# Substitutions in a nanobody against a chalcone isomerase domain protein

The surface covered by this nanobody was a helical face of a chalcone isomerase domain-containing protein from Burkholderiales, where hydrophobic side chains lay among polar and charged ones. All structures and outcomes here are predictions, and none was measured.

Target sequence: MTASATSASTPTWPRMARCAGMLTLTAASAIYIPHAHATGSSFAPTEVVQGTPLVLQGSSTRYRAIFKVYDMALYLPRKVQTVEEALQLNGPVGIQFLALRDLPGADLGLSFIRGLKNNATPEQMQRYTLTSNRLIEIFSGRSKVAPGETFAMEFVPGQGTTFFIHGVQQGDPVGDDEYFGLILRIWLGDAPADRKLKASLVPAAAR

Starting nanobody: QVQLQESGGGLVQPGGSLRLSCAASGTPSRLILLGWYRQAPGKERELVASILDDGITDYAESVEGRFTISRDNVKNTLYLQMNSLKPEDTAMYYCRDVISNSWGQGTQVTVSS

Co-folded model of the target and the binder:
Amino acid sequence: MTASATSASTPTWPRMARCAGMLTLTAASAIYIPHAHATGSSFAPTEVVQGTPLVLQGSSTRYRAIFKVYDMALYLPRKVQTVEEALQLNGPVGIQFLALRDLPGADLGLSFIRGLKNNATPEQMQRYTLTSNRLIEIFSGRSKVAPGETFAMEFVPGQGTTFFIHGVQQGDPVGDDEYFGLILRIWLGDAPADRKLKASLVPAAAR
Amino acid sequence: QVQLQESGGGLVQPGGSLRLSCAASGTPSRLILLGWYRQAPGKERELVASILDDGITDYAESVEGRFTISRDNVKNTLYLQMNSLKPEDTAMYYCRDVISNSWGQGTQVTVSS
């Protein structure tokens, strides 16, 4: 049973296993389509959230002091001209982020809770403190988001906000419609994470 | 690095009370969001109560009105006062610093039925 395979000394079935392995990879790829996003600082002009087409409202870079932190893109069911319109718009919302440096999970968690506290009332924070634990856990449970990796939020009215890290869904939707309004105020509220970013996402609010 | 140590668990009759403590040590310059979690046998760990550094609290519905979370920011200690205990409250109780994802080792609470 042996020797005959001399010049083609390959007769261990590994070659067929390799072919089967490739077929397996192809099938797996067809099932798990990565979350679509632009590479680098370019975001797609549209996004689909549960069958609803969204348009790119705006995108820009978040800074902390002079350092770039991430690129951010806001997707809405339609273009809006004011922050008030964006906060009151009915329908799904998408938010895409591209990390421009190492973003440790604990630092992301801290930024989220501070953003919420700076833009929510004490009553809202009390109502959503357990919910905020869940939001924070999504990020603080990992060591970091590396440069070039993405994270995203997809809000659907009546369902809550689903989080993605590098295209992978992070558990069940978090919070309700009001809670997503609080999340969005992190960037669009009166005490935004970055005022230049807010202005770039939605043109300066009508006076 | 935050280190957390629970104490105060034990065996108690239904209707009784226990007070859990969690001492934080290390360099915890910003303990913003602290929580108590529990895990009953055969069940997933669940959030029971949480507290922000300014004293705002929230509770799981199953414990609202019976449990009280509090913190002492000078001692860096988190507390859970558990009143009107039920057999369903039997679990391992853990404290957590949510931001750093640091957990204590847990303390057992057993409510005899």

Numbering is sequential along each chain and follows no antibody scheme. Residues mentioned from 106 upward belong to the target, and those up to 101 to the binder.

In the starting model, CDR2 lay over the target's I113, K117 and the stretch from P122 to L130, while CDR3 reached A106, L110, I136, E137 and S140. L33 of CDR1 rested on N133, and the framework contributed Y37 and L47. Each candidate was made from the best design so far and compared with it.

1. I99V, in CDR3, left predicted binding essentially unchanged. Isoleucine had packed against the target's A106 and L110, and valine, one carbon shorter, kept only L110. Elsewhere, binder I32 met I113, and Y37 and S50 formed hydrogen bonds to N133. The reach to A106 seemed dispensable, but the substitution was not carried forward.

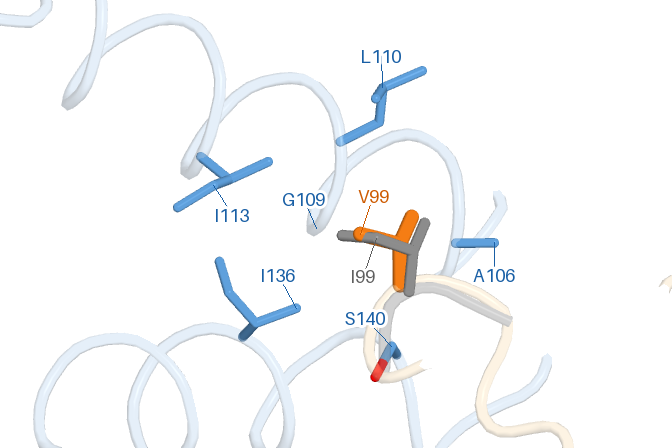
I99V near target A106, L110 and I113, with the old side chain in gray, the new one in orange and target residues in blue. Dashes in these pictures mark polar contacts in a single prediction; some don't hold up in repeat predictions, and the text doesn't count them.

2. With V98I/N101Q, also in CDR3, predicted binding was reduced. V98 had packed on the target's I136 and hydrogen-bonded through its backbone to S140, which N101 also touched. Both replacements added a carbon and may have crowded the loop against the helix, but the candidate could not be placed reliably enough to tell.

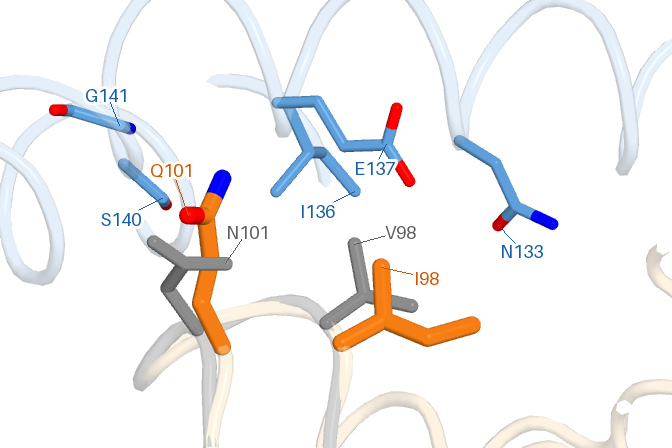
V98I/N101Q beside target I136, E137, S140 and G141.

3. D58E, in CDR2, was predicted to be deleterious. The aspartate had lain against the target's T129 and L130 and hydrogen-bonded to their backbone, whereas the glutamate gave no dependable model of the complex. Since the charge was conserved, length was the likely problem: a carboxylate that meets the main chain has little freedom to sit farther out.

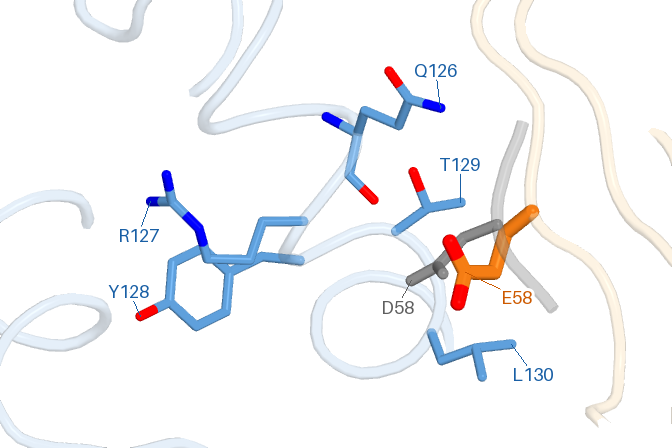
D58E next to target Q126, T129 and L130.

4. L33Y/I56Y greatly reduced predicted binding. In CDR1, L33 had rested on the target's N133, and in CDR2, I56 had fitted against P122, M125 and Q126. No convincing binding mode emerged with the tyrosines. A rigid ring may have been too bulky at either site, though the two effects could not be separated.

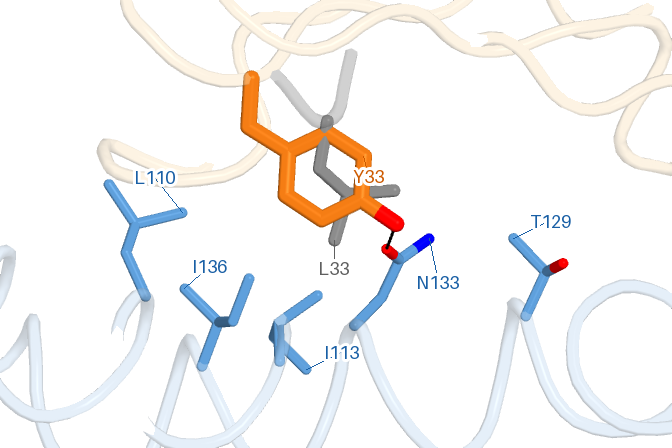
L33Y among target I113, T129, N133 and I136.

5. The CDR2 pair D54S/D58R was predicted to be strongly deleterious, and its position on the target was uncertain. Serine could not replace the salt bridge from D54 to the target's K117. Arginine put a long, positive side chain where D58 had met the backbone of T129 and L130, a plausible misfit given that even glutamate had fared poorly.

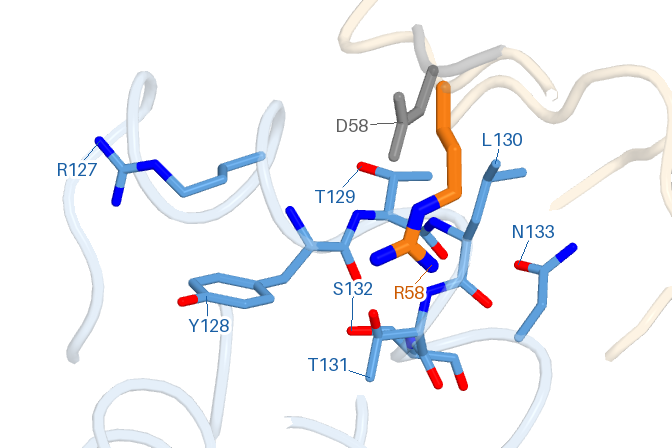
D58R, overlaid on the earlier design's pose, with target T129, L130 and N133.

6. Predicted binding was reduced by R30V/L33I in CDR1. R30 had no persistent target contact at this stage, while L33 packed on N133. Isoleucine branches closer to the backbone than leucine and may have fitted that spot less well. With no trustworthy structure for the pair, loss of the arginine remained a possible cause too.

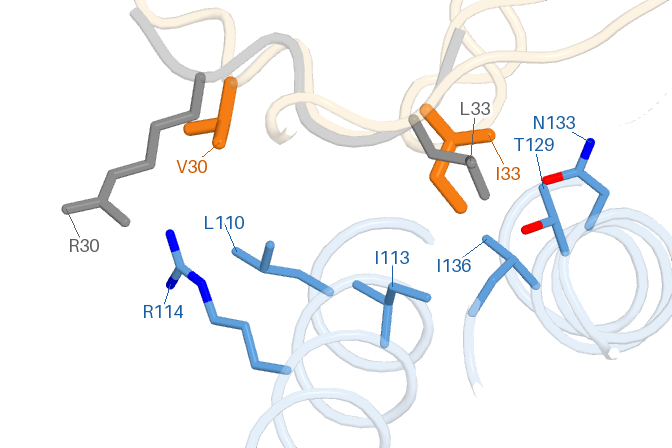
R30V/L33I near target L110, I113, R114 and N133.

7. P28T, in CDR1, improved predicted binding and became the best design so far. Neither proline nor threonine made a lasting contact with the target. Binder I32 now packed on I113, and Y37 and S50 hydrogen-bonded to N133, but these contacts had also appeared in the neutral first candidate and so did not explain the gain. Removing the proline ring may have let the loop settle more favorably.

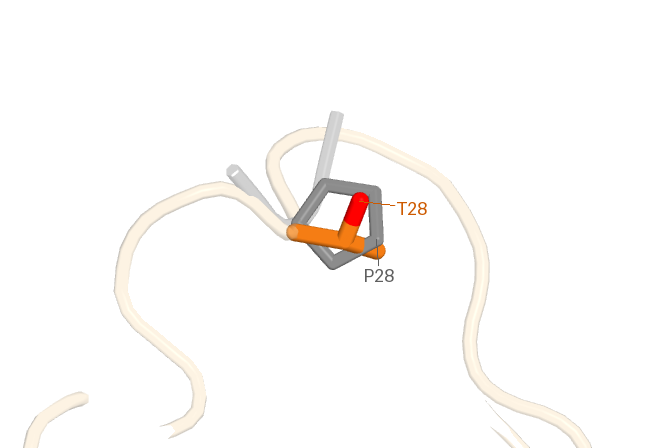
P28T, with no target residue close enough to be drawn.

8. S50T/I56K, in CDR2, sharply reduced predicted binding and left the complex poorly defined. S50 had hydrogen-bonded to the target's N133; threonine kept the hydroxyl but added a methyl group that needed room. Lysine brought a charge to the largely nonpolar patch around P122 and M125, where I56 had packed. Either could have been responsible.

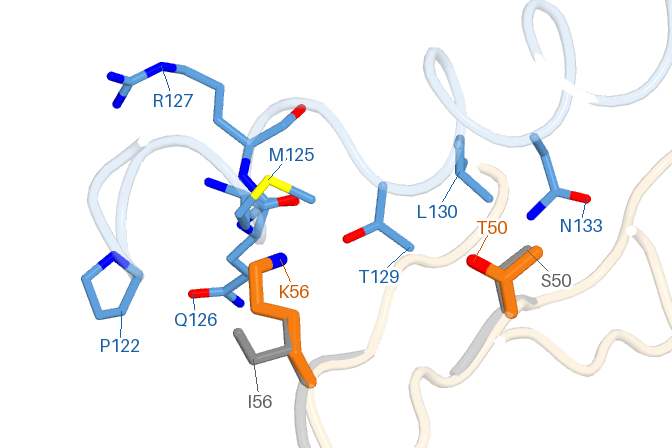
S50T/I56K, overlaid on the earlier design's pose, with target P122, M125, Q126 and N133.

9. R96H/V98N, in CDR3, was predicted to be beneficial, and both substitutions were carried forward. R96 had formed a salt bridge with the target's E137, while histidine made no steady contact. N98 kept valine's packing on I136 and backbone bond to S140, and added hydrogen bonds to the side chain and backbone of N133. Binder N101 gained contact with G141, and Y37 lost its bond to N133. The salt bridge was evidently not essential, although neither substitution could be credited alone.

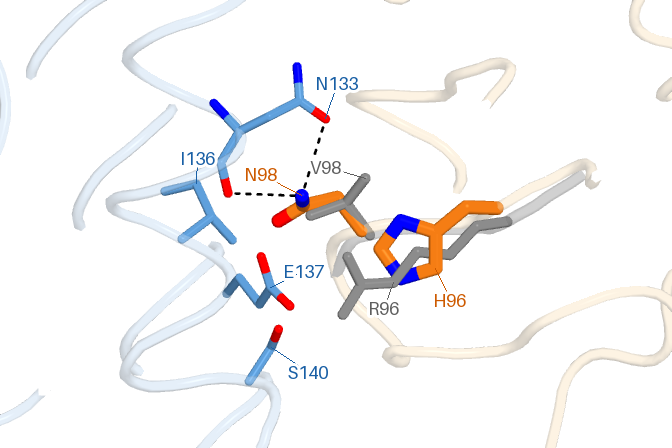
R96H/V98N facing target N133, I136, E137 and S140.

10. For D53L/I56F, in CDR2, predicted binding was much reduced. Leucine removed the charge that had paired D53 with the target's K117, and phenylalanine replaced the compact I56 beside P122, M125 and Q126. The modelling did not settle on an orientation. As with tyrosine earlier, a ring may have suited that patch poorly, but the lost salt bridge was an equally reasonable explanation.

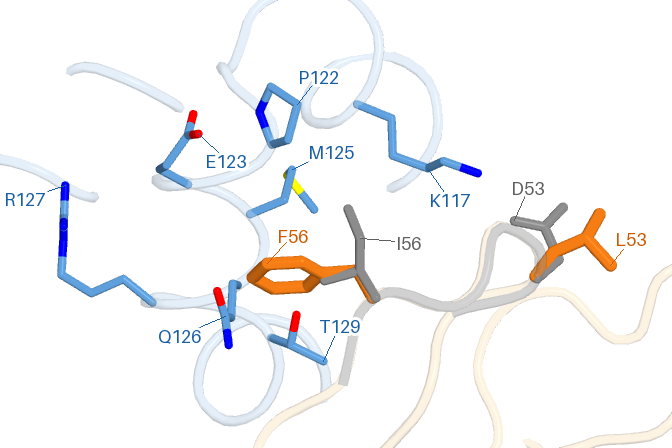
D53L/I56F, overlaid on the earlier design's pose, with target K117, P122, M125 and Q126.

11. On its own, I99P was predicted to be highly deleterious. Isoleucine had packed on the target's A106 and L110, and no reliable complex was obtained with proline. Valine had been tolerated here, so a modest loss of size was an unlikely cause. More probably, proline's restricted backbone distorted CDR3 right beside the main-chain bond from residue 98 to S140.

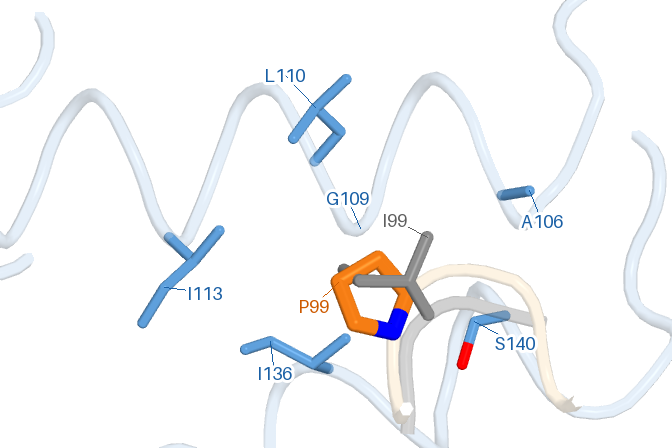
I99P near target A106, L110, I136 and S140.

12. T57A/N98V greatly improved predicted binding and became the best design so far. In CDR2, T57 had only grazed the target's Q126, whereas A57 hydrogen-bonded to it through the backbone, perhaps because a smaller side chain allowed a closer approach. The restored V98 gave up the bonds to N133, packed on I136 and E137, and kept the backbone bond to S140. Binder L33 gained S132, while D58 lost its bond to the L130 backbone, I99 left A106 and N101 left G141. Extra hydrogen bonds from asparagine were thus unnecessary, though the gain could not be divided between the substitutions.

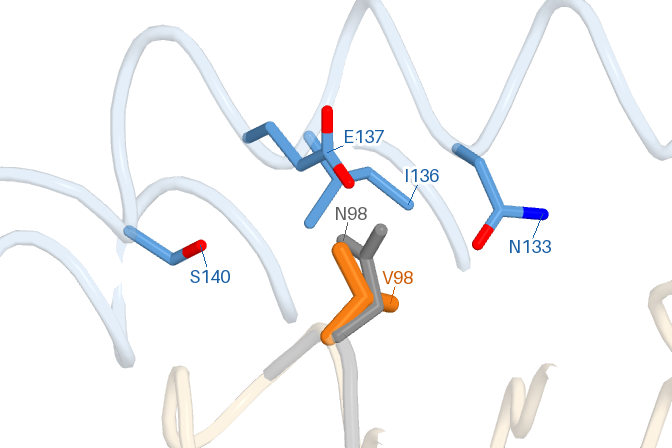
N98V against target N133, I136, E137 and S140.

13. R30F/I99F produced a large reduction in predicted binding. By now R30 formed a salt bridge with the target's D107 and packed on L110, while I99 lay against G109 and L110. Phenylalanine could not supply that charge, and at 99 it may have been too large to sit so near the helix backbone. The candidate's placement was too doubtful to confirm either idea.

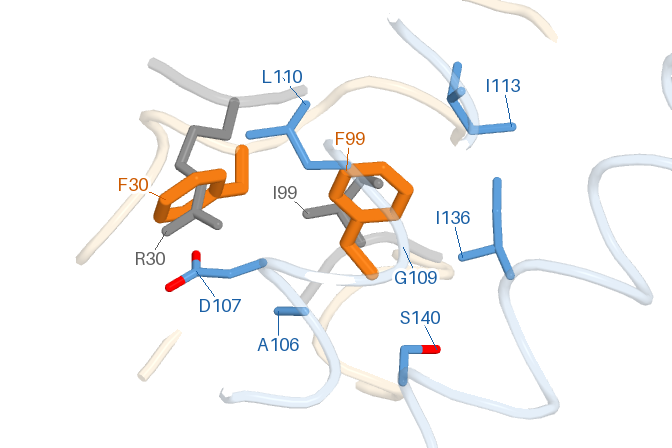
R30F/I99F around target D107, G109, L110 and I113.

14. Predicted binding was far lower with S50T/L52R in CDR2, and no credible arrangement of the complex was found. L52 had packed on the target's I113 and M125, a hydrophobic site ill suited to arginine, with the positive K117 nearby. S50T again altered a hydrogen-bond partner of N133, but it was never tested alone, so its share remained unknown.

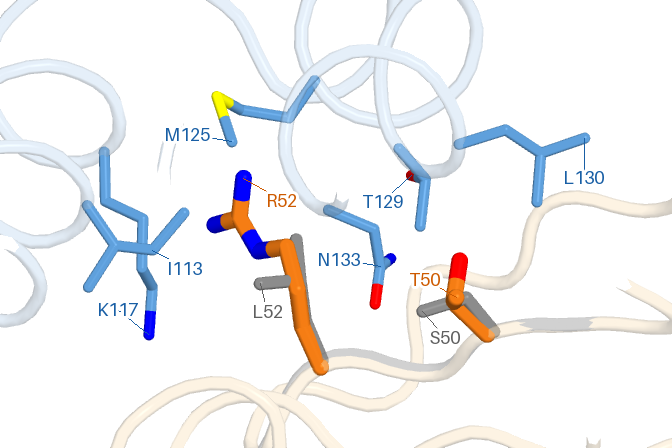
S50T/L52R, overlaid on the earlier design's pose, with target I113, K117, M125 and N133.

15. A57I/V98Q was predicted to be markedly deleterious, with no well-defined binding mode. Isoleucine returned a branched side chain to the place where A57 bonded to the target's Q126, possibly holding the backbone away. Glutamine was longer than either valine or asparagine, both of which had fitted against I136, so excess size was plausible at both positions.

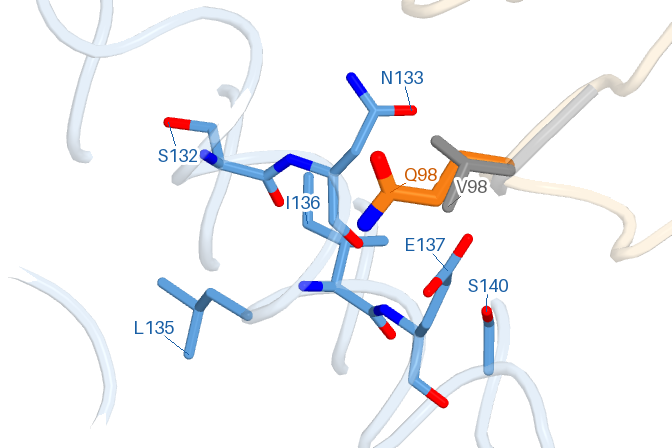
V98Q, overlaid on the earlier design's pose, with target N133, I136, E137 and S140.

16. With V98I/I99S in CDR3, predicted binding was again greatly reduced. The substitutions enlarged the residue lying on the target's I136 and E137 and put a small polar group where I99 had covered G109 and L110. The new contacts could not be read with confidence. Crowding at 98 and lost hydrophobic packing at 99 may both have contributed.

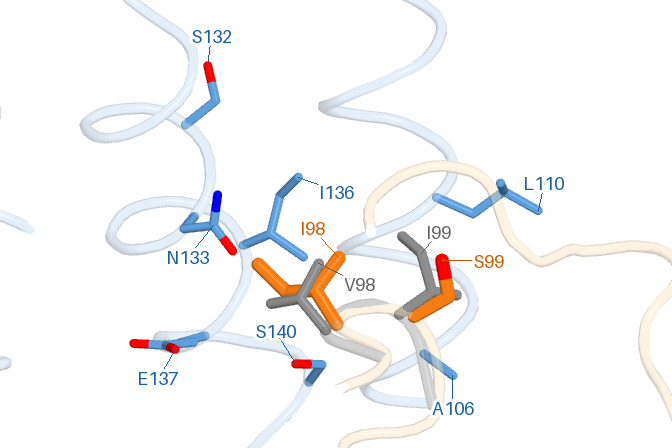
V98I/I99S, overlaid on the earlier design's pose, with target L110, I136, E137 and S140.

17. L33V/V98I was predicted to be strongly deleterious. L33 had packed on the target's S132 and N133, but valine touched I113 instead. I98 kept I136 and the backbone bond to S140 while exchanging E137 for N133. Binder I99 gained A106 and I136, but L47 lost N133, L52 lost I113 and H96 lost its packing on E137. Such scattered changes suggested that small differences in shape had shifted the whole nanobody into a poorer fit.

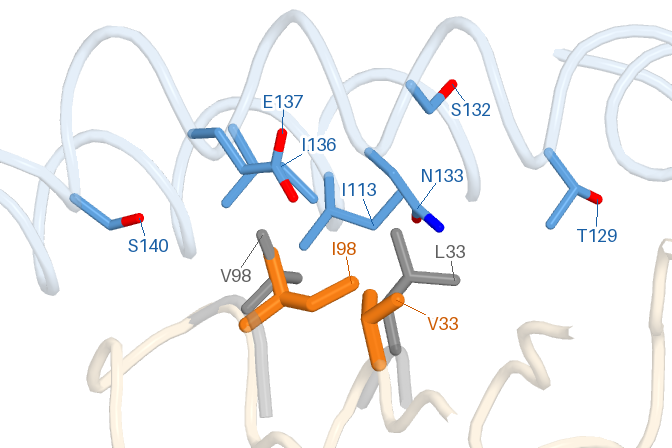
L33V/V98I among target I113, S132, N133, I136 and E137.

18. L33I/D53G reduced predicted binding substantially, and the candidate could not be positioned with any certainty. Isoleucine changed the shape of the side chain resting on the target's S132 and N133. Glycine removed the D53 salt bridge to K117 and probably loosened CDR2. Both positions had featured in earlier losses, always alongside another substitution.

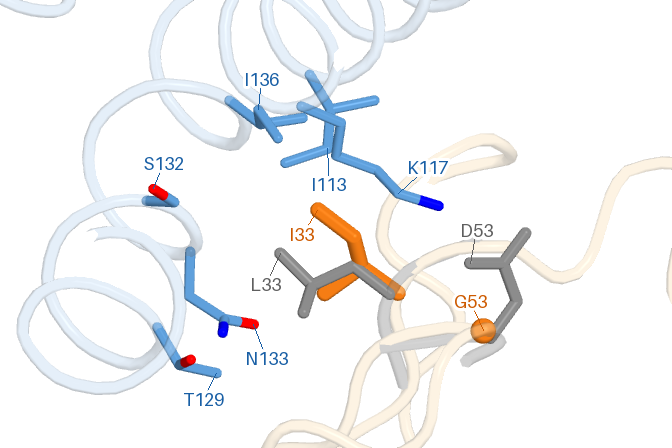
L33I/D53G, overlaid on the earlier design's pose, with target I113, K117, S132 and N133.

The best design overall was candidate 12, which differed from the start by P28T/T57A/R96H. Its interface was modelled with confidence, and its predicted binding was greatly improved over that of the starting nanobody.

Final sequence: QVQLQESGGGLVQPGGSLRLSCAASGTTSRLILLGWYRQAPGKERELVASILDDGIADYAESVEGRFTISRDNVKNTLYLQMNSLKPEDTAMYYCHDVISNSWGQGTQVTVSS

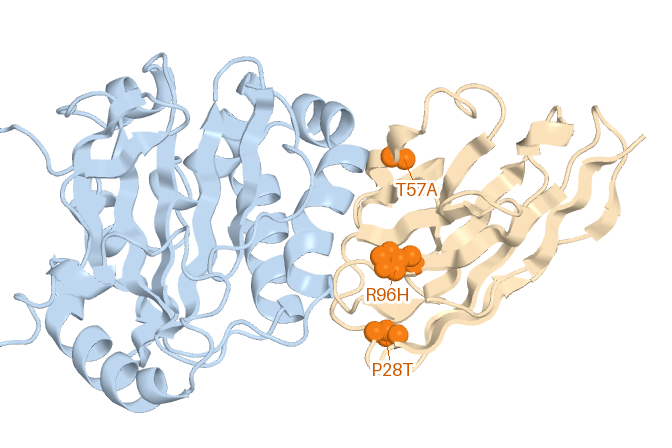
The whole final complex, with the target in pale blue, the binder in pale orange and the side chains that differ from the start as orange spheres.

For this target, the predictions favored aliphatic side chains of closely matched size. On the binder, these were L33 on the target's S132 and N133, L52 on I113 and M125, I56 on P122, M125 and Q126, V98 on I136 and E137, and I99 on G109 and L110. I32 and framework L47 added packing on I113 and on L130 and N133, respectively. Valine was tolerated at 99, and asparagine could be accommodated at 98.

Around this packing, the favored design paired R30 with the target's D107 and D53 with K117. S50 hydrogen-bonded to N133, Y37 to E137, and the short D58 to Q126 while resting on L130. Backbone bonds from A57 to Q126 and from V98 to S140 completed the interface. Threonine was preferred to proline at 28, outside the contact surface, and the best combination had alanine at 57 and histidine at 96, with no salt bridge from that position to E137.

The clearest things to avoid were glutamate at 58 and proline at 99, each predicted to be deleterious alone. On the weaker evidence of paired substitutions, the predictions also disfavored aromatic rings at 33, 56 and 99, positive charges at 52, 56 and 58, anything larger than valine or asparagine at 98, branching next to the backbone at 33 and 50, and removal of the aspartates facing K117.